Side-chain changes in a minibinder directed at a fungal gamma-glutamylcyclotransferase

A helical phenylalanine, offering both its ring and its backbone to a partner, marked the site examined on a putative gamma-glutamylcyclotransferase from Sordariomycetes. The binder was a 94-residue miniprotein, and each mutant was compared with its parent, the best design up to that point. Nothing was measured in a laboratory, and all structures and outcomes were computed predictions.

Target sequence: MGDIKGDQSETRTAFFYGTLMEPQVFYSVCYSNKDPSEDIKKRHTFHPAILHGYSRRRVRHAAYPGMTEEAGHSVRGALVTGITRANLELLDYFEGSSYDRRVVRPKLLAHVGDDKGEGNVEGEQVITESYVYLDKESLEDKEWDFEEFRREKLKTWTRAGYVFEDCDPGDVATVSAGV

Starting binder sequence: SKNLSSEEFDAWIASVVSRMAEFGKKRFHPLSSITKEFFRGIMIEAERNGVLGDVYQTLEETTLYLKNKKTGERYRIEFWYDENGNAVIKVYKL

This is the structural model for those sequences.
């Protein structure tokens, strides 16, 4: 009888730091279904992780971030497992030519601290890949704070002291672009 | 950057909406690089035309906020796909 153990040797991992940290986004890209069967969901785990020596900054004129090498900075993200060759082909297409898939060495987080990283307990370092943004000149100086976004999941457009009457902030979810 | 009259701004908005409608026929994933590059191109064009822009993107929707710096006129433009995969574009003059 055919054994699936060989399929385990054919999977890989990746480190995501943008909207692909959200399982619904990952499933939508890889399976064309944000809520696939439990059999599909069980193929993947999403582990909190941190990557040192990189920064995550907003792409100018965009809502999404790019990650680049930068000493003294760190990026909180997720290590995703069970990625097949077919999954990776779709992810590469999804990310496009503005990003390059490169080897990175994040550490798994045994405990996730606060939004400043205080209280993080780092565990095993993993050799994996991530999508590094190529055009550093297109990145804003301000670091992109994904953890703040997660805490404010229903935050909508509201300028200081000015509220548009035709907006419904309760139904709009803001999600950073997939990277 | 350019300064747009009220009429030029309305024409530019109509051009944006027309391009979004044509783009939407292709049904690319809302967060794919192709979709991201399309809307980023619009935002770069906005800046060059003296239009203050902000963009929000979710798994299901892209929303543009565009303000003509010269006149103060504002638009909100929403873009999403309905249950049949057809692009829906809604334009609100604020």
């Amino acid at each position: 009888m055919g054994d699936i153990k060989g399929d385990q040797s054919e999977t890989r991992t990746a480190f995501f730091y943008g909207t692909l940290m959200e399982p619904q986004v990952f499933y939508s890209v890889c399976y064309s279904n944000k809520d696939p069967s439990e059999d599909i969901k069980k193929r993947h785990t999403f582990h909190p992780a941190i990557l040192h020596g990189y920064s995550r900054r907003r792409v100018r004129h965009a809502a999404y971030p790019g990650m680049t090498e930068e000493a003294g900075h760190s990026v909180r993200g997720a290590l995703v497992t069970g990625i097949t060759r077919a999954n990776l082909e779709l992810l590469d297409y999804f990310e496009g030519s503005s990003y390059d898939r490169r080897v990175v060495r994040p550490k798994l987080l045994a405990h996730v601290g606060d939004d400043k990283g205080e209280g993080n307990v780092e565990g095993e370092q993993v050799i994996t890949e991530s999508y590094v943004y190529l055009d550093k000149e297109s990145l804003e100086d301000k670091e992109w704070d994904f953890e703040e976004f997660r805490r404010e999941k229903l935050k909508t457009w509201t300028r200081a002291g000015y509220v548009f009457e035709d907006c419904d902030p309760g139904d709009v979810a803001t999600v950073s672009a997939g990277v | 950057s350019k300064n747009l009259s009220s009429e030029e701004f309305d024409a530019w908005i109509a051009s944006v909406v027309s391009r979004m409608a044509e783009f939407g026929k292709k049904r690319f994933h809302p967060l794919s690089s192709i979709t991201k590059e399309f809307f980023r191109g619009i935002m770069i064009e906005a800046e060059r035309n003296g239009v203050l822009g902000d963009v929000y993107q979710t798994l299901e929707e892209t929303t543009l906020y565009l303000k003509n710096k010269k006149t103060g006129e504002r638009y909100r433009i929403e873009f999403w796909y309905d249950e049949n995969g057809n692009a829906v574009i809604k334009v609100y003059k604020l």

In the starting model, binder His29, Leu31, Ser32 and Ser33 gathered around that phenylalanine, target Phe94. Along the binder's second helix, Lys36 lay against target Tyr64, while Arg40, Met43, Ile44 and Glu47 surrounded target His61. Binder Asp54 and Glu60 formed salt bridges with target Arg58 and Lys34, respectively.

Changing Ile44 to Leu and Gln57 to Leu yielded a binder predicted to grip the target far less firmly than the parent. Leu44 still met target His61. In the first strand, residue 57 exchanged glancing contacts with target Ala63 and Tyr64 for an equally faint one with Phe149, and the binder shifted. These small local differences did not explain the loss.

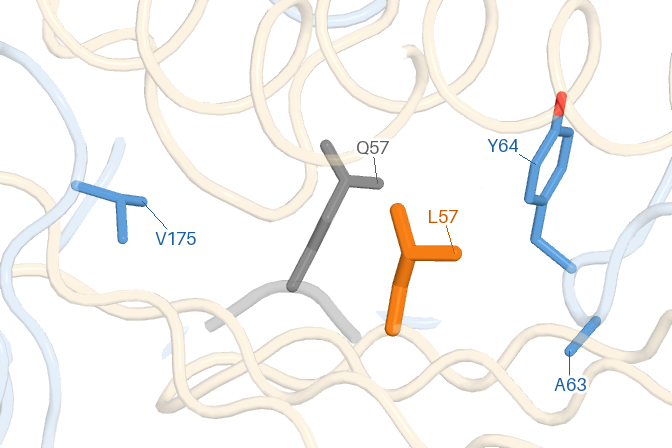
Binder Gln57 to Leu near target Ala63, Tyr64 and Val175, with the old side chain gray, the new one orange and target residues blue. Each close-up shows one of several predicted models, with close polar atoms joined by dashes; some don't hold up in repeat predictions, and the text doesn't count them.

The predicted result of Lys36 to Tyr with Val55 to Ala was a large setback. In the parent, Lys36 rested on target Tyr64, and Val55 on the adjacent Ala62 and Ala63. The mutant could not be placed reliably, so its contacts were unknown. Adding a rigid ring and trimming a hydrophobic side chain may have spoiled the fit to this target loop.

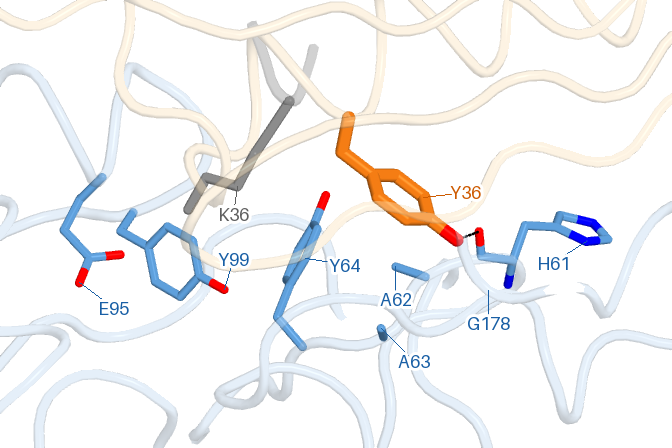
Binder Lys36 to Tyr, with target Ala62, Ala63, Tyr64, Glu95 and Tyr99.

The effect of Leu52 to Glu and Tyr56 to Glu was to boost predicted binding. Neither first-strand residue had touched the target consistently, and afterwards only Glu56 grazed target Ala63 and Lys153. The binder moved, however: its Leu59 and Glu60 left target Lys34, Leu59 settled on target Leu154 and Trp157, and Thr58 met target Lys153. Attraction to that lysine and better burial of Leu59 may have contributed. Both changes were carried forward.

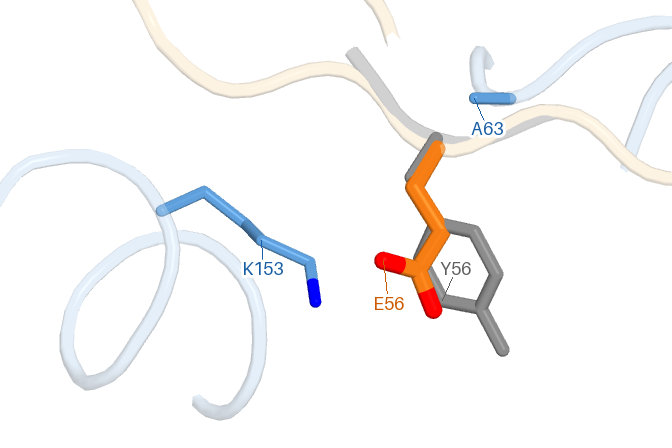
Binder Tyr56 to Glu beside target Ala63 and Lys153, with the old binder superimposed on the new pose.

The mutant carrying His29 to Trp and Leu59 to Ile was modelled as a worse binder than this new parent. Ile59 stayed on target Leu154 and Trp157. Trp29 reached target Val29 and Trp157 but lacked the histidine's hydrogen bonds to target Ser28 and, through the backbone, Asp166. Nearby, binder Leu31 lost target Thr19, and Ser32 and Ser33 lost contacts with target Phe94, suggesting that the larger ring displaced the loop.

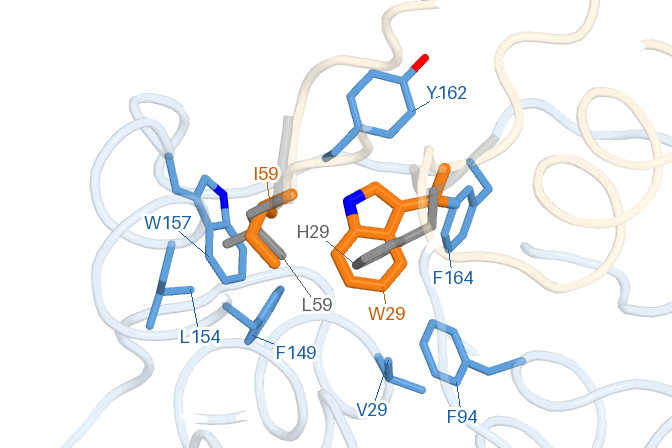
Binder His29 to Trp and Leu59 to Ile among target Val29, Phe94, Leu154, Trp157 and Phe164.

With Met43 to Ser and Glu61 to Pro, the binder's predicted hold loosened greatly. Ser43 kept the contact with target His61 and added a hydrogen bond to its backbone, but Pro61 lost the glutamate's salt bridge to target Arg159, and the binder sat in a different orientation. Proline both removes the charge and restricts the loop backbone, making it the likelier cause, although it was not tested alone.

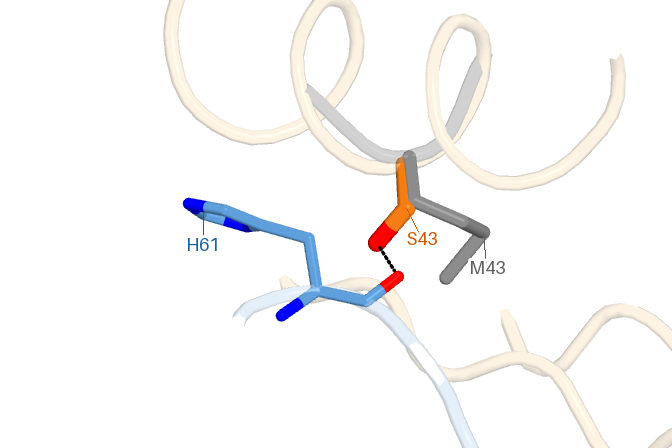
Binder Met43 to Ser beside target His61, with the old binder superimposed on the new pose.

Changing Arg40 to Trp and Glu60 to Tyr gave a much weaker computed grip. Trp40 still hydrogen-bonded to the backbone of target Arg60, but lost the arginine's contacts with target Val59, His61 and Ser138. Glu60 had lain along target Trp157, Thr158 and Arg159, bonding to the backbone of the latter two, whereas Tyr60 lay against target Lys34 in a shifted complex. Either loss could have been costly.

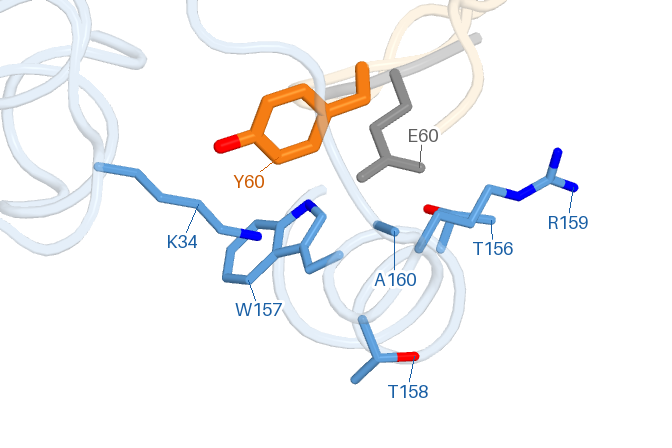
Binder Glu60 to Tyr, with target Lys34, Trp157, Thr158 and Arg159.

Glu22 to Lys with Leu31 to Arg was, in prediction, essentially neutral, and the parent was retained. Position 22, in the first helix, made no lasting target contact in either form. Arg31 kept the leucine's packing against target Thr19 and Phe94, though not Val25, while binder His29 and Pro30 gained target Trp157. The aliphatic stem of arginine probably stood in for much of the leucine.

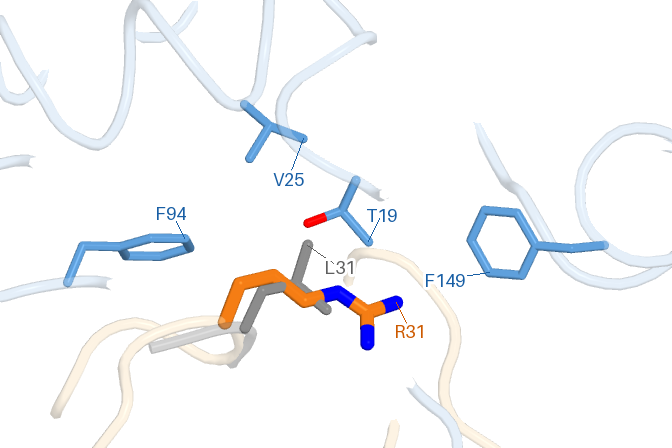
Binder Leu31 to Arg among target Thr19, Val25, Phe94 and Phe149.

What Pro30 to Ile and Glu60 to Leu did was to reduce predicted binding sharply. Ile30 lost the proline's contact with target Phe164. Leu60 still touched target Trp157, but the hydrogen bonds to the Thr158 and Arg159 backbone disappeared. A carboxylate can accept bonds from backbone amides and a hydrocarbon cannot, which may explain part of the decline.

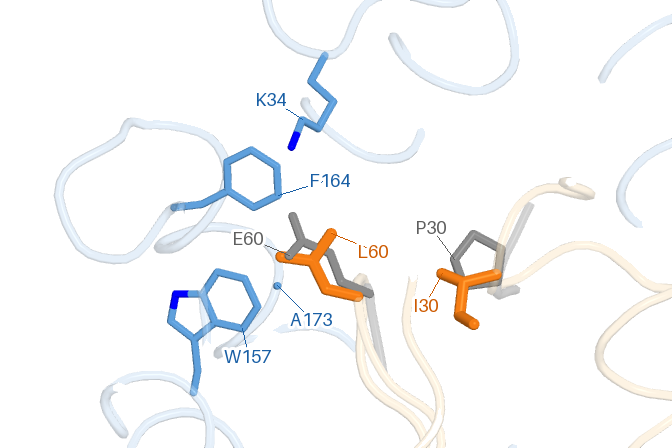
Binder Glu60 to Leu and Pro30 to Ile, with target Lys34, Trp157 and Phe164 and the old binder superimposed on the new pose.

The mutant combining Arg27 to Tyr with Glu60 to Lys was predicted to be a far worse binder than the parent. Neither new loop residue engaged the target steadily. The backbone hydrogen bond from residue 27 to target Glu165 vanished, as did the contacts of Glu60, and the binder slid until its Leu59 met target Gln24 and Lys34. Lysine presumably suited neither the backbone amides nor the positive charge around target Arg159.

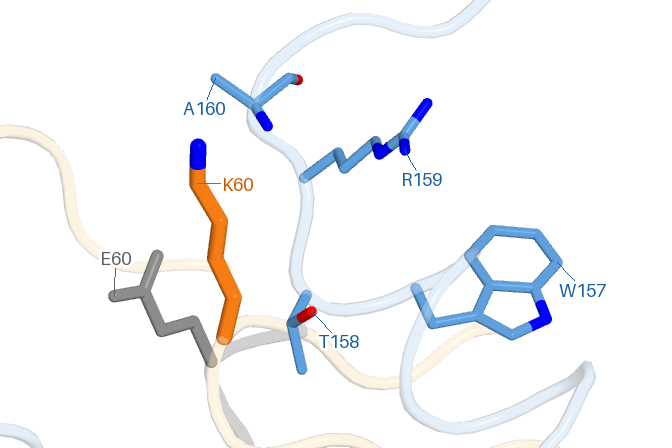
Binder Glu60 to Lys near target Trp157, Thr158 and Arg159, with the old binder superimposed on the new pose.

With His29 to Trp and Leu59 to Gln, the modelled hold slackened severely. The binder shifted, Trp29 kept no stable contact, and Gln59 touched target Leu154 but no longer Trp157. This mutant differed from the earlier Trp29 mutant only at position 59, so its larger loss suggested that this hydrophobic target patch preferred a nonpolar side chain to an amide.

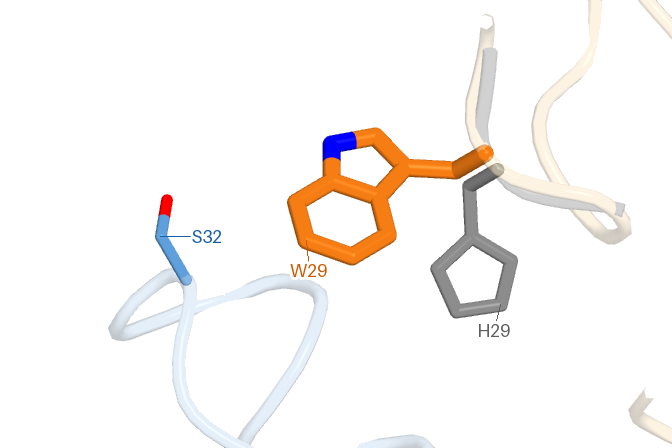
Binder His29 to Trp near the target's Ser32, with the old binder superimposed on the new pose.

Changing Lys36 to Leu and Thr58 to His produced a binder expected to grip far less firmly. Leu36 remained on target Tyr64, but residue 58 moved from target Lys153 to Glu152. The accompanying shift brought binder Glu56 near that same glutamate, took binder Leu59 off target Leu154 and returned binder Glu60 to target Lys34. Charge repulsion and the unseated loop were both plausible penalties.

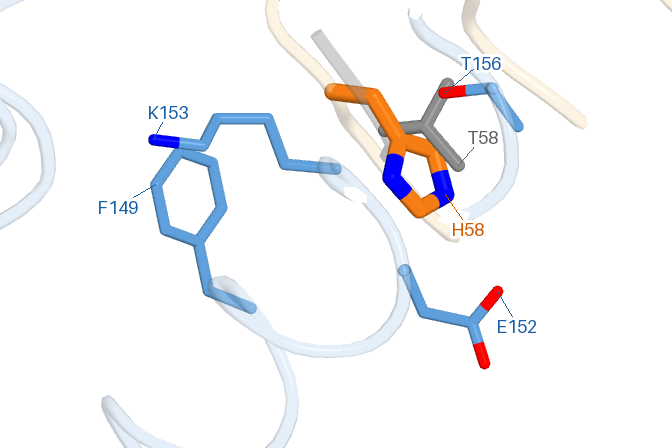
Binder Thr58 to His among target Phe149, Glu152, Lys153 and Thr156.

Phe28 to Tyr with Lys36 to Arg amounted to a predicted improvement. Tyr28 touched only target Asp166, where the phenylalanine had also reached Glu165 and Val175. Arg36 preserved the packing against target Tyr64 and added hydrogen bonds to the backbone of target Phe94 and Glu95. A guanidinium group can span neighbouring carbonyls, which offered a likely explanation, although no mutant separated the two changes. Both passed into the parent.

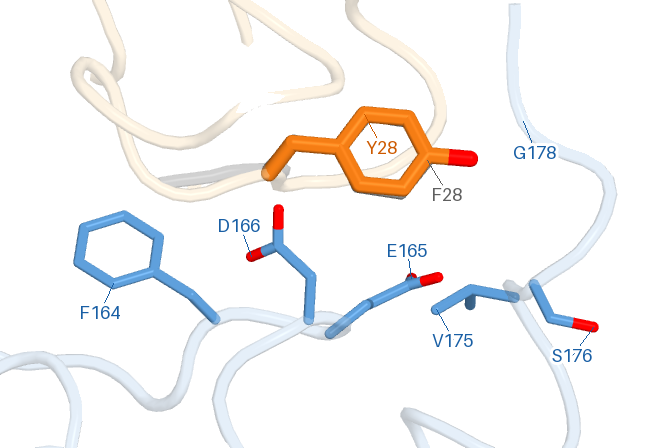
Binder Phe28 to Tyr near target Phe164, Glu165, Asp166 and Val175.

Tyr28 to Glu and Trp80 to Ser left predicted binding about as it was, and were not kept. Residue 28 traded its contact with target Asp166 for a hydrogen bond to target Tyr93, while residue 80, in the third strand, let go of target Arg159. As the binder shifted, its Arg27 lost target Tyr162 and Glu165, but new packing by its Val17 and Leu59 may have compensated.

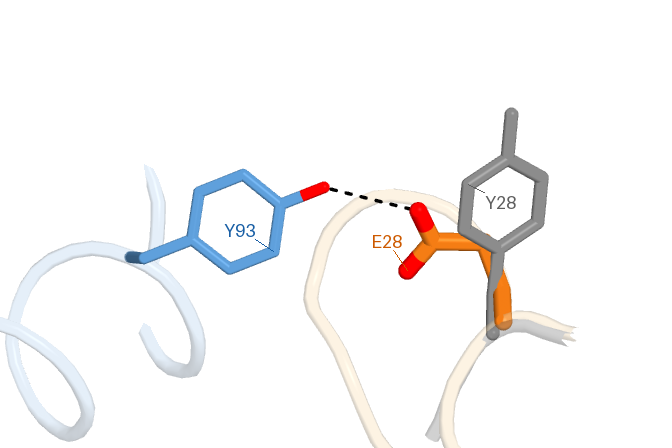
Binder Tyr28 to Glu beside target Tyr93, with the old binder superimposed on the new pose.

The mutant bearing Ser32 to Tyr and Ile34 to Trp was computed to be a much poorer binder than the parent. Tyr32 lay against target Tyr93 and Phe94 without the serine's hydrogen bond to target Asp166, and Trp34 lost the isoleucine's contacts with target Tyr93 and Asp166. Binder Arg27 and Thr58 also lost partners as the complex rearranged. The start of the second helix apparently could not accommodate both large rings.

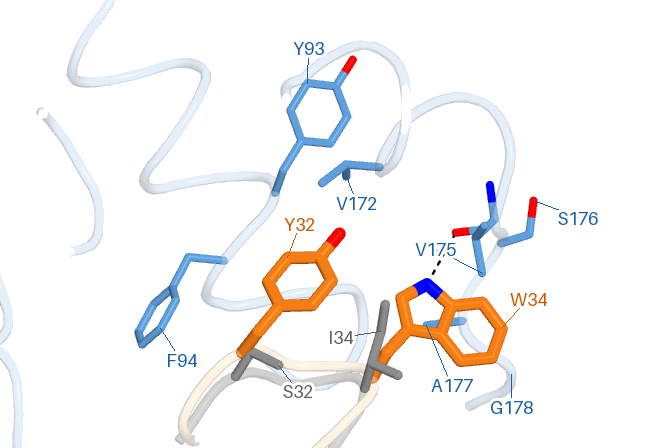
Binder Ser32 to Tyr and Ile34 to Trp, with target Tyr93, Phe94, Val172 and Val175.

With Leu59 to Trp and Trp80 to Glu, the predicted hold was practically unchanged, and the parent stood. Trp59 retained target Val25 and Trp157 and exchanged Leu154 for Gln24 and Lys153. Glu80 replaced the tryptophan's packing against target Arg159 with a salt bridge. Each position seemed to have traded one workable interaction for another, though opposing effects could also have cancelled.

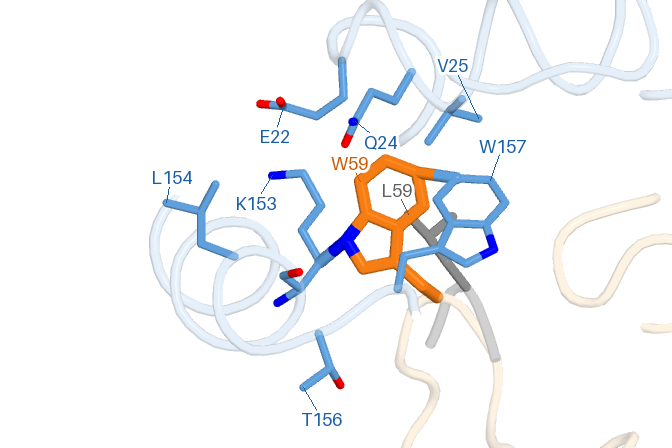
Binder Leu59 to Trp among target Gln24, Val25, Lys153, Leu154 and Trp157.

Changing Arg27 to His and Arg40 to Asp yielded a far weaker predicted grip. His27 reproduced the arginine's contacts with target Tyr162 and Glu165. Asp40, short and negative, no longer reached target Val59, His61 or the Arg60 backbone. Along the same helix, binder Glu37 lost its hydrogen bond to target Ser98, and Ile44 and Glu47 lost interactions with target His61, which pointed to position 40 as the probable cause.

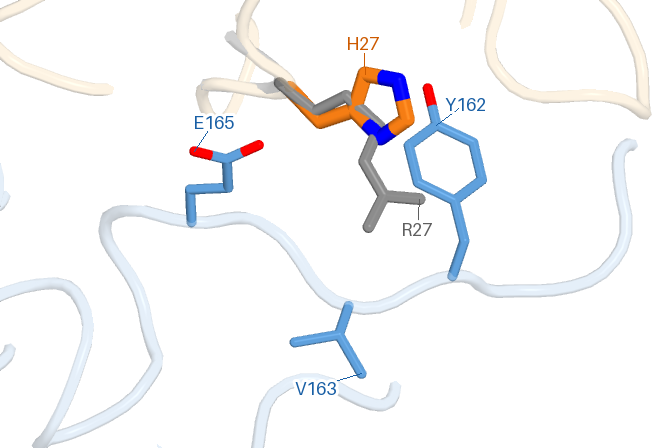
Binder Arg27 to His beside target Tyr162, Val163 and Glu165.

The computed outcome of Arg36 to Met with Ile44 to Arg was a major setback. Met36 still rested on target Tyr64 but could not donate hydrogen bonds to the backbone of target Phe94 and Glu95. Arg44 stayed against target His61, although binder Glu47 lost its packing there. The missing bonds may have mattered, but both mutants that replaced Ile44 had fared badly, so that change could not be discounted.

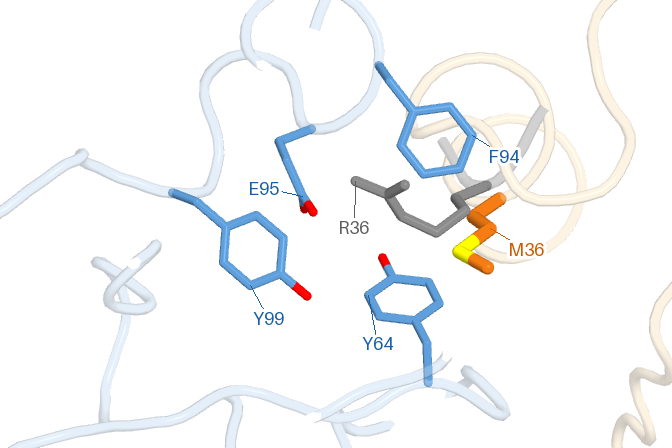
Binder Arg36 to Met among target Tyr64, Phe94, Glu95 and Tyr99.

The best design overall carried Phe28 to Tyr, Lys36 to Arg, Leu52 to Glu and Tyr56 to Glu. It was predicted to bind far better than the starting binder, and its interface was modelled with confidence.

Final binder sequence: SKNLSSEEFDAWIASVVSRMAEFGKKRYHPLSSITREFFRGIMIEAERNGVEGDVEQTLEETTLYLKNKKTGERYRIEFWYDENGNAVIKVYKL

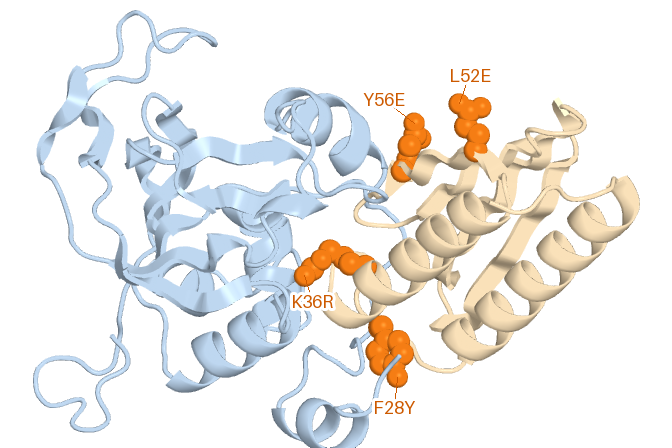
The whole final complex, with the target pale blue, the binder pale orange and the side chains that differ from the start as orange spheres.

Because the changes came in pairs, preferences at single positions remained inferences. The predictions favoured a binder that combined packing with hydrogen bonds to exposed target backbone: Arg36 for target Phe94 and Glu95, Arg40 for the loop around target Arg60 and His61, and Glu60 for target Thr158 and Arg159. Around target Phe94 they favoured keeping binder His29, Pro30, Ser32 and Ile34, and at target His61, binder Met43 and Ile44. They also favoured glutamates at binder positions 52 and 56, taken together, and a hydrophobic residue at 59 against target Trp157. Binder positions 22, 28, 31 and 80 tolerated quite different side chains. The changes to avoid, on these predictions, were loss of the carboxylate at binder position 60 or the arginine at 40, uncharged residues at 36, bulky rings at 29, 32 and 34, glutamine at 59 and proline at 61.